Target, a YdhG-like domain-containing protein from Bacteroidota: MGKKGAMPIFETVDDYIANQSEEAQGVLQELRAIIKEAVPDALELPNYKVPSFTLIRETKPEQQIMIAAYAKFISFYPFPAVVEQFEDELKDYKHGKGSVSFPFNKPLPKELIIKMIQFRKDEISNLN

Starting antibody Fv (H: heavy chain, L: light chain, target residues unprefixed; each chain numbered sequentially): VH: QVQLLESGAELARPGASVKLSCKASGYNIRDYGMQWVRQRPGQGLEWIGAIYPRYGVKRYSQKFKGKATLTADTSSSTASMQLSSLASEDSAVYYCARINNRVDYWGQGTSVTVSS VL: DIQMTQSPSSLSASLGGKVTITCKANQDIEDILAWYQHKPGKGPRLLIYYASNLASGISSRFSGSGSGRDYSFSISNLEPEDAATYYCLQKYSATRTFGGGTKLEIK

Folding the sequences together gives this model.
């Protein structure tokens, strides 16, 4: 996706969350808190249509974690290689290339999400 | 100073198993992934798989699923690879290497010879 | 697993010259590709990461470029020590894949 014409359609992560359903707001805030627990200094940014979290300052946009709310689930975007790496642990969740769906009717798997985020941070900082 | 010291040469019969070890010093093996690579005589490098001890996860190339099993023991600072059902095609030099973005540390290689 | 096609399989070049080696992936790998040097009796040596960045301690005579599926690696001012086999490695997928290698001889 080119940089031109990819202007964010919301001002802040708080604004994004506030415009979602009440059920989604609760889960988004929980996921946001998990991200901050995993990487306390993660930088929250709007990224076109969804919130993003920069895990290591001054890194490229493609290295961000993103989250998005849909009607009955939250999508979490940690990067394709991360989803592949944790495929066995994700067997109970619908997942695609680079994304994992967390339905509203299941608790977020906090420990797994923290591992995935920290794994991604390691990939960005000093891996590969 | 980071070093990876691999176990000694192995001579095995077809159908047997061998376990190769990679002893790390100079860092905590929990903090980095460890990958394994082989080179058959006259052939190129083949990526086998990787283990990430901190996260308890592993990944294998399709060719080596069922052939290789990776483990890591953080208390002894040792990563290991077991090769099962050995065939002549598994005769090669096997390397361990710490996964790192900018700095590369490789073991010296372990020769495995499978002969009938 | 992602397939990497490396060309040429071998080449010969003169001291002080320049060579270029290519790797093509069967899908977009988003520049997550490394180049390695391998000499007999030693472990491989990382030269280039993220398609174009020099690894720590590596001479600027080595360079990399490319994007998407198509990547190139060059050595300028060839020295006798450059005789080796060179490999690309895609790191985009959790299951990494080497190219077939290029044996460089210095004549």
């Amino acid at each position: 996706m080119g940089k031109k014409g990819a202007m964010p359609i919301f001002e802040t992560v708080d604004d994004y969350i506030a415009n979602q359903s009440e059920e989604a707001q609760g889960v988004l805030q929980e996921l946001r808190a998990i991200i901050k627990e995993a990487v306390p200094d993660a930088l929250e940014l709007p990224n076109y249509k969804v919130p993003s979290f920069t895990l290591i300052r001054e890194t490229k946009p493609e290295q961000q974690i993103m989250i998005a709310a849909y009607a009955k689930f939250i999508s979490f975007y940690p990067f394709p290689a991360v989803v592949e790496q944790f495929e066995d642990e994700l067997k109970d969740y619908k997942h695609g290339k680079g994304s994992v769906s967390f339905p509203f009717n299941k608790p977020l798997p906090k420990e797994l999400i923290i591992k995935m985020i920290q794994f991604r941070k390691d990939e960005i900082s000093n891996l590969n | 100073q980071v070093q990876l010291l691999e176990s000694g040469a192995e001579l095995a019969r077809p159908g047997a198993s061998v376990k190769l070890s990679c002893k790390a010093s100079g860092y905590n093996i929990r903090d980095y992934g460890m990958q394994w690579v082989r080179q058959r005589p006259g052939q190129g490098l083949e990526w086998i798989g990787a283990i990430y001890p901190r996260y308890g996860v592993k990944r294998y190339s399709q060719k080596f699923k069922g052939k290789a099993t990776l483990t890591a023991d953080t208390s002894s600072s040792t990563a290991s690879m077991q090769l099962s059902s050995l065939a002549s095609e598994d005769s090669a030099v096997y390397y361990c290497a710490r996964i790192n973005n900018r700095v590369d540390y490789w073991g010296q290689g372990t020769s495995v010879t499978v002969s009938s | 697993d992602i397939q990497m096609t490396q060309s040429p399989s071998s080449l010969s070049a003169s001291l002080g010259g320049k060579v270029t080696i290519t790797c093509k992936a069967n899908q977009d790998i988003e520049d997550i590709l490394a180049w390695y040097q391998h000499k007999p009796g030693k472990g491989p040596r990382l030269l280039i990461y993220y398609a174009s960045n020099l690894a720590s301690g590596i001479s600027s005579r080595f360079s990399g470029s490319g994007s998407g599926r198509d990547y190139s690696f060059s050595i300028s001012n060839l020295e006798p020590e450059d005789a080796a086999t060179y490999y690309c490695l895609q790191k985009y997928s959790a299951t990494r894949t080497f190219g077939g290698g290029t044996k460089l001889e210095i004549k």

All structures and outcomes here were predictions about the interface, and none was checked by experiment.

H:Arg59→Phe + H:Ile99→Ser made the modelled interaction much weaker than in the starting design, which remained the reference. In CDR-H2, H:Arg59 had formed a salt bridge with Glu87 and a hydrogen bond to the Glu84 backbone, while H:Ile99 had only grazed the target's C-terminus. Phenylalanine can make neither bond, but the variant could not be placed reliably, so the cause stayed uncertain.

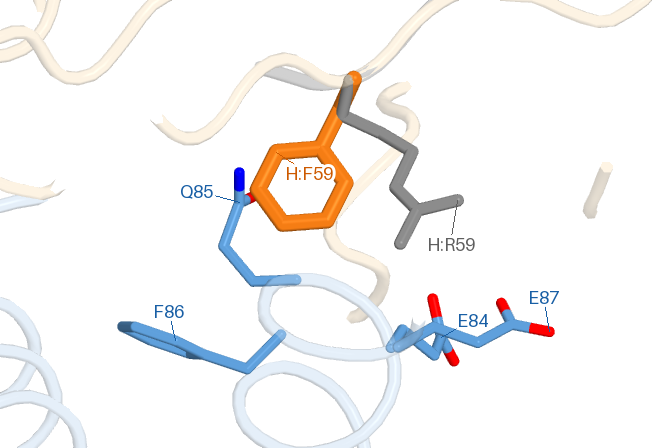
H:Arg59→Phe laid onto the reference pose near Glu84 and Glu87, with the old side chain gray, the new one orange and target residues blue. The close-ups each come from a single predicted structure, whose polar contacts are dashed; the discussion ignores those that don't recur across predictions.

With H:Val103→Thr + L:Lys91→Gln, the modelled interaction grew stronger, and this variant became the reference. Neither position held a steady target contact before or after, so the effect was probably indirect. Elsewhere, H:Arg102 gained contacts with Asn128 and L:Tyr50 with Leu127, while H:Asn100 lost its hydrogen bond to Asn126.

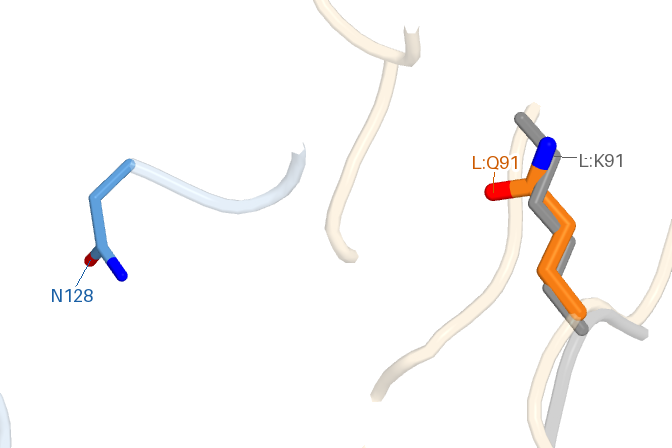
L:Lys91→Gln, shown with target Asn128.

H:Arg54→Lys + H:Asn101→Glu + L:Asn53→Ser strengthened the modelled interaction and was carried forward. The pose shifted. H:Lys54 formed a salt bridge with Asp122, which the arginine had hardly reached. In CDR-H3, H:Asn101 had rested on Asn126, whereas H:Glu101 paired with Arg120 and made a backbone hydrogen bond to Glu123. The light-chain swap removed only a faint contact with Leu127. Two new charge pairs along the target's last helix plausibly explained the gain, though neither was tested alone.

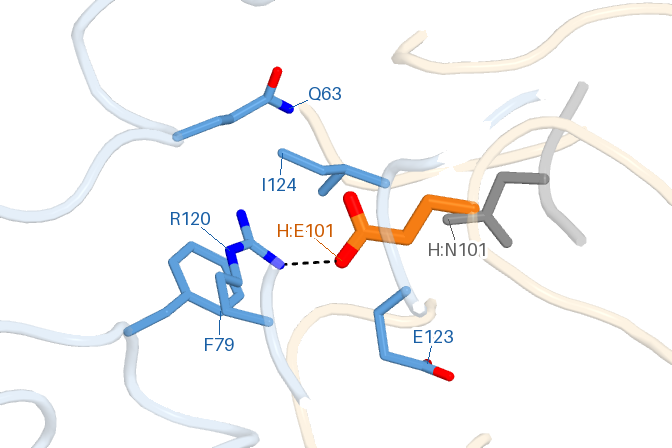
H:Asn101→Glu near Arg120 and Glu123, with the old binder laid onto the new pose.

The modelled interaction weakened sharply with H:Tyr52→Arg + L:Ile32→Thr + L:Tyr92→His. No dependable pose emerged. In the reference, H:Tyr52 lay against Gln85 and Phe119, L:Ile32 against Phe79, and L:Tyr92 across Phe79, Pro80 and Lys97. Making all three more polar may have undermined packing on two hydrophobic patches at once.

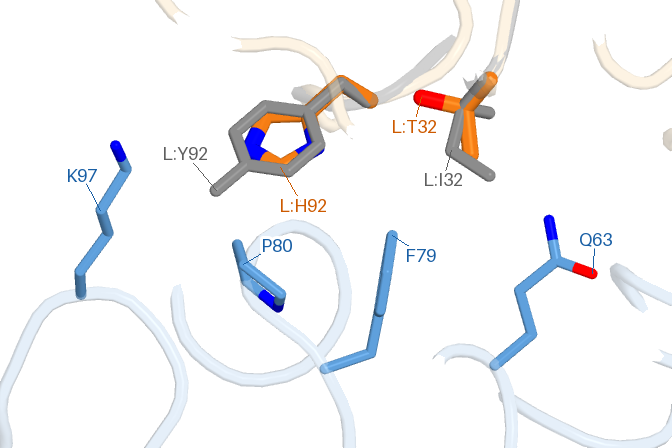
L:Tyr92→His + L:Ile32→Thr laid onto the reference pose beside Phe79, Pro80 and Lys97.

L:Tyr50→Arg + L:Tyr92→Trp gave a much weaker modelled interaction. The tyrosines had covered Gln63 and the Phe79 patch, respectively, and their replacements could not be located with confidence. The larger indole may have fitted poorly, or the new arginine may have been unwelcome near Lys60.

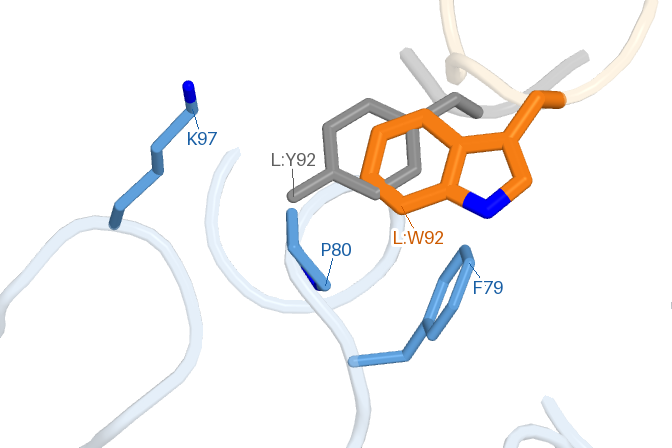
L:Tyr92→Trp with Phe79, Pro80 and Lys97.

After H:Tyr52→Ile + H:Arg98→His + L:Asp31→Trp, the modelled interaction was far weaker. H:Ile52 lost the ring's packing on Gln85 and only brushed Phe119. H:His98 touched Leu127 but lacked the arginine's hydrogen bond to its backbone. L:Trp31 replaced a like-charge encounter with Glu62 by packing, a seemingly helpful change that the heavy-chain losses may have outweighed.

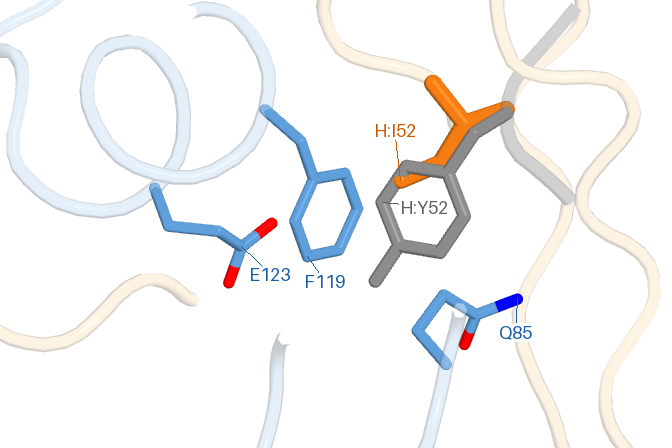
H:Tyr52→Ile with Gln85, Phe119 and Glu123.

H:Glu101→Gln + L:Arg96→Leu greatly weakened the modelled interaction and left no trustworthy pose. Each swap removed a charge used in a salt bridge, H:Glu101 with Arg120 and L:Arg96 with Glu123. Glutamine keeps nearly the shape of glutamate, so lost charge pairing was a likely cause, although the two bridges could not be weighed separately.

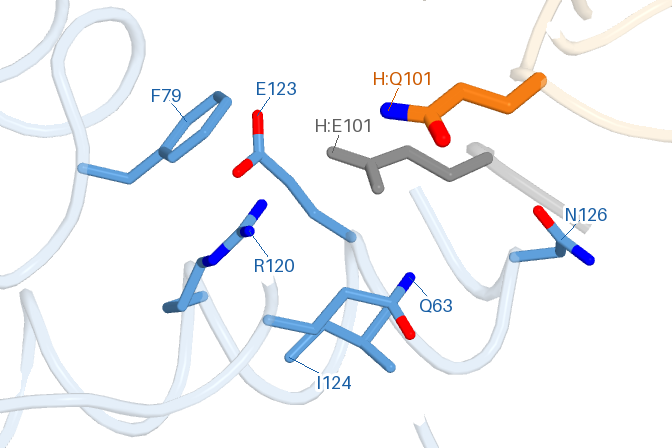
H:Glu101→Gln with Arg120, Glu123 and Ile124.

For H:Arg59→Ser + H:Tyr105→Gln, the modelled interaction came out much weaker. H:Arg59 had been bridging both Glu84 and Glu87, whereas the short serine scarcely reached Gln85. H:Gln105 gave up a marginal contact with Asn128. The pose also moved, and H:Tyr55 came off Phe86 and Lys115, suggesting a wider disturbance of CDR-H2.

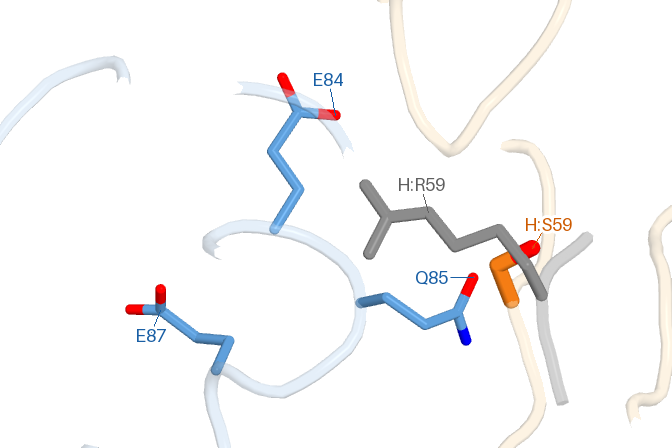
H:Arg59→Ser with Glu84, Gln85 and Glu87.

H:Arg59→Asn + H:Arg98→Asn + L:Gln91→Phe left the modelled interaction about level, and the reference was kept. H:Asn59 lost both salt bridges but, unlike serine, packed against Gln85 and hydrogen-bonded to it. H:Asn98 lost the bond to the Leu127 backbone as H:Thr103 gained one, and L:Phe91 stayed at the fringe of Ala81. The new contacts may have compensated; neither arginine appeared indispensable.

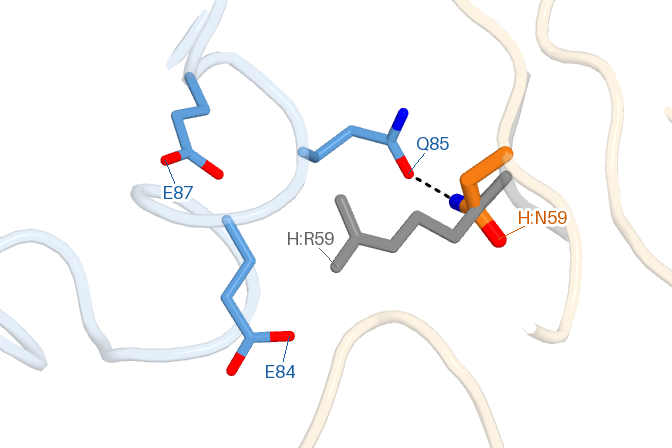
H:Arg59→Asn with Glu84, Gln85 and Glu87.

L:Glu30→Ile + L:Tyr92→Thr + L:Ser93→Phe produced a far weaker modelled interaction. All three new side chains touched Pro80, but the L:Glu30 salt bridge to Lys4, the L:Tyr92 packing on Lys97 and the L:Ser93 hydrogen bond to Glu84 disappeared. H:Arg59 also lost its bridge to Glu84. Extra packing and new hydrogen bonds to Ala81 and Lys97 apparently did not repay these losses.

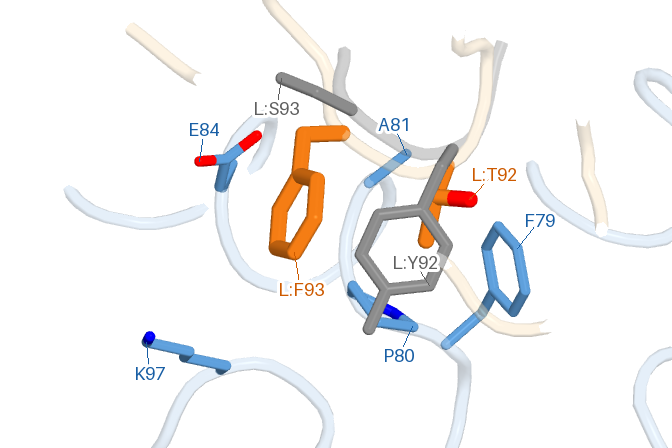
L:Tyr92→Thr + L:Ser93→Phe with Phe79, Pro80, Glu84 and Lys97.

With H:Asn100→His + H:Glu101→Asn + L:Ala94→Gly, the modelled interaction became much weaker, and the binder's placement was uncertain. H:Asn100 had hydrogen-bonded to the backbone of Asp122 and Ser125, and L:Ala94 had sat against Ala81. Histidine may not have matched that bonding geometry, glycine lacked the methyl group, and the shorter, neutral H:Asn101 could not form a salt bridge with Arg120.

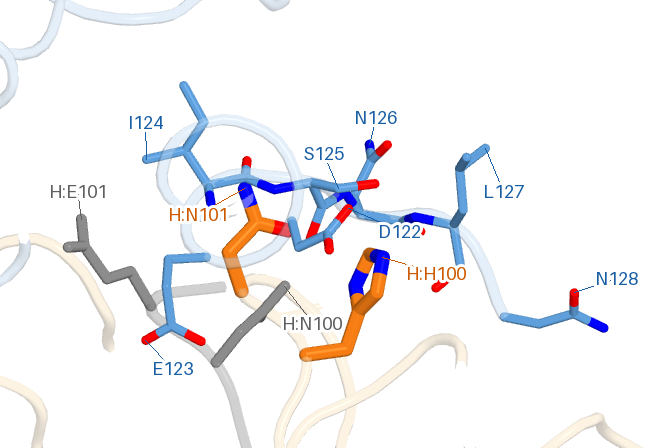
H:Glu101→Asn + H:Asn100→His laid onto the reference pose along Asp122 to Asn128.

H:Val57→Leu + H:Asp104→Ser + L:Ser52→Asp made the modelled interaction stronger and became the reference. The longer leucine kept valine's contact with Gln85 and also reached Phe86. In CDR-L2, L:Asp52 formed a salt bridge with Lys60 where serine had no lasting partner. H:Ser104, like the aspartate, made no steady contact. Both the added hydrophobic cover and the charge pair could have contributed.

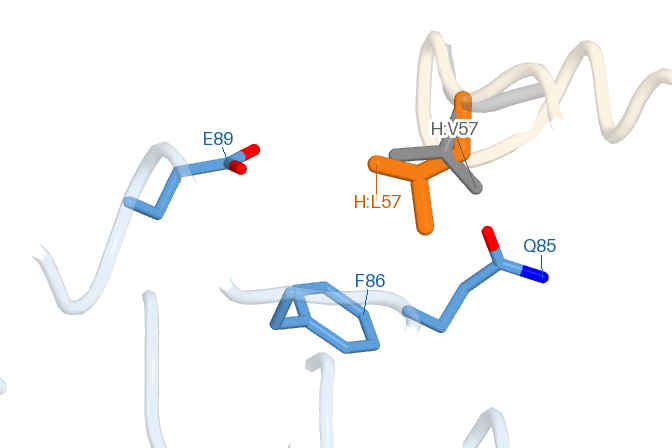
H:Val57→Leu with Gln85, Phe86 and Glu89.

H:Asn100→Lys + L:Tyr92→Phe + L:Ser93→Leu weakened the modelled interaction. H:Lys100 bonded to the Leu127 backbone in place of those of Asp122 and Ser125. Each light-chain swap removed a hydroxyl: L:Phe92 still covered Phe79 and Pro80 but let go of Lys97, and L:Leu93 traded the Glu84 hydrogen bond for contact with Pro80. Lost polar contacts seemed the likeliest explanation.

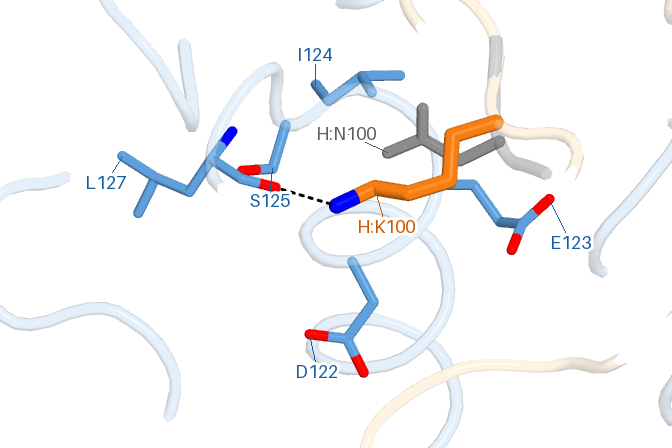
H:Asn100→Lys with Asp122, Ser125 and Leu127.

Under H:Arg102→Ser + L:Ile32→His + L:Tyr50→Asn, the modelled interaction was essentially unchanged, and the swaps were not kept. H:Ser102 exchanged packing on Ile124 for a hydrogen bond to the Ser125 backbone. L:His32 retained Phe79 and added Glu62, while L:Asn50 preserved the hydrogen bond to Gln63 and picked up Lys60. These positions seemed tolerant when contacts were kept or replaced.

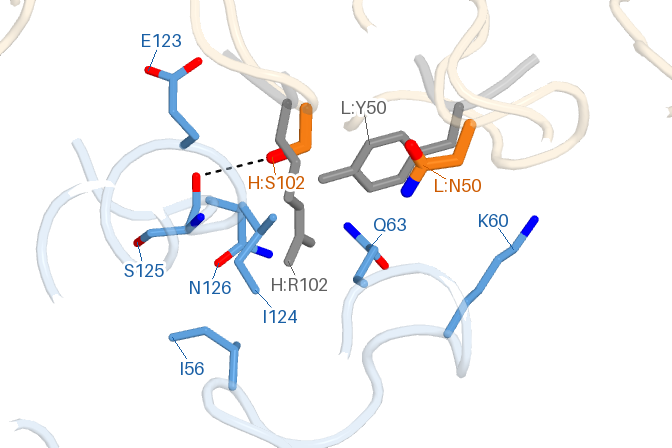
H:Arg102→Ser + L:Tyr50→Asn with Lys60, Gln63, Ile124 and Ser125.

H:Tyr52→Val + H:Thr103→Asp + H:Tyr105→Phe left the modelled interaction much weaker. Like isoleucine earlier, H:Val52 lost Gln85 and only skimmed Phe119. H:Asp103 kept Asn126 but not Leu127, H:Phe105 no longer rested on Asn128, and H:Arg98 and H:Asn100 each lost a bond to the target backbone. Both the missing ring and a loosened CDR-H3 may have mattered.

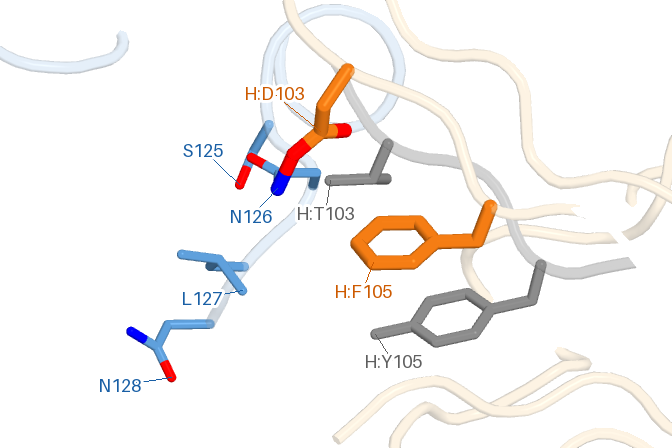
H:Thr103→Asp + H:Tyr105→Phe with Asn126, Leu127 and Asn128.

The best design carried H:Arg54→Lys + H:Val57→Leu + H:Asn101→Glu + H:Val103→Thr + H:Asp104→Ser + L:Ser52→Asp + L:Asn53→Ser + L:Lys91→Gln. Its interface was predicted with confidence, and its modelled interaction was much stronger than at the start.

Final sequence: VH: QVQLLESGAELARPGASVKLSCKASGYNIRDYGMQWVRQRPGQGLEWIGAIYPKYGLKRYSQKFKGKATLTADTSSSTASMQLSSLASEDSAVYYCARINERTSYWGQGTSVTVSS VL: DIQMTQSPSSLSASLGGKVTITCKANQDIEDILAWYQHKPGKGPRLLIYYADSLASGISSRFSGSGSGRDYSFSISNLEPEDAATYYCLQQYSATRTFGGGTKLEIK

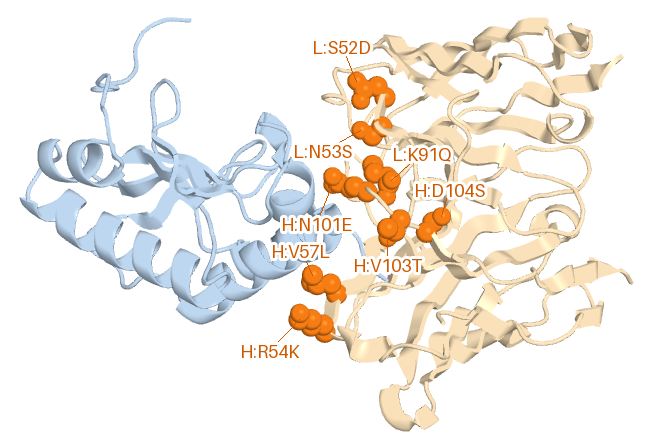
The final complex, with the target pale blue, the binder pale orange and side chains that differ from the start as orange spheres.

Because swaps always came in groups, preferences at single positions remained inferences. The predictions favored covering two hydrophobic patches: Phe86 and Phe119, with adjacent Gln85, under H:Tyr52, H:Tyr55 and H:Leu57; and Phe79 and Pro80 under L:Tyr92, assisted by L:Ile32. Around these they favored complementary charges, with H:Lys54 facing Asp122, H:Glu101 facing Arg120, L:Arg96 facing Glu123 and L:Asp52 facing Lys60. Small polar side chains suited H:Asn100 and H:Thr103 along the target's C-terminal stretch, and L:Ser93 beside Glu84. At H:59, either arginine or asparagine could engage the helix around Gln85.

The predictions disfavored every variant that replaced H:Tyr52 or L:Tyr92, even when the latter stayed aromatic. They also argued against removing the charges facing Arg120 and Glu123, putting phenylalanine or serine at H:59, and exchanging the small hydrogen-bonding side chains at H:100 and L:93 for bulky ones.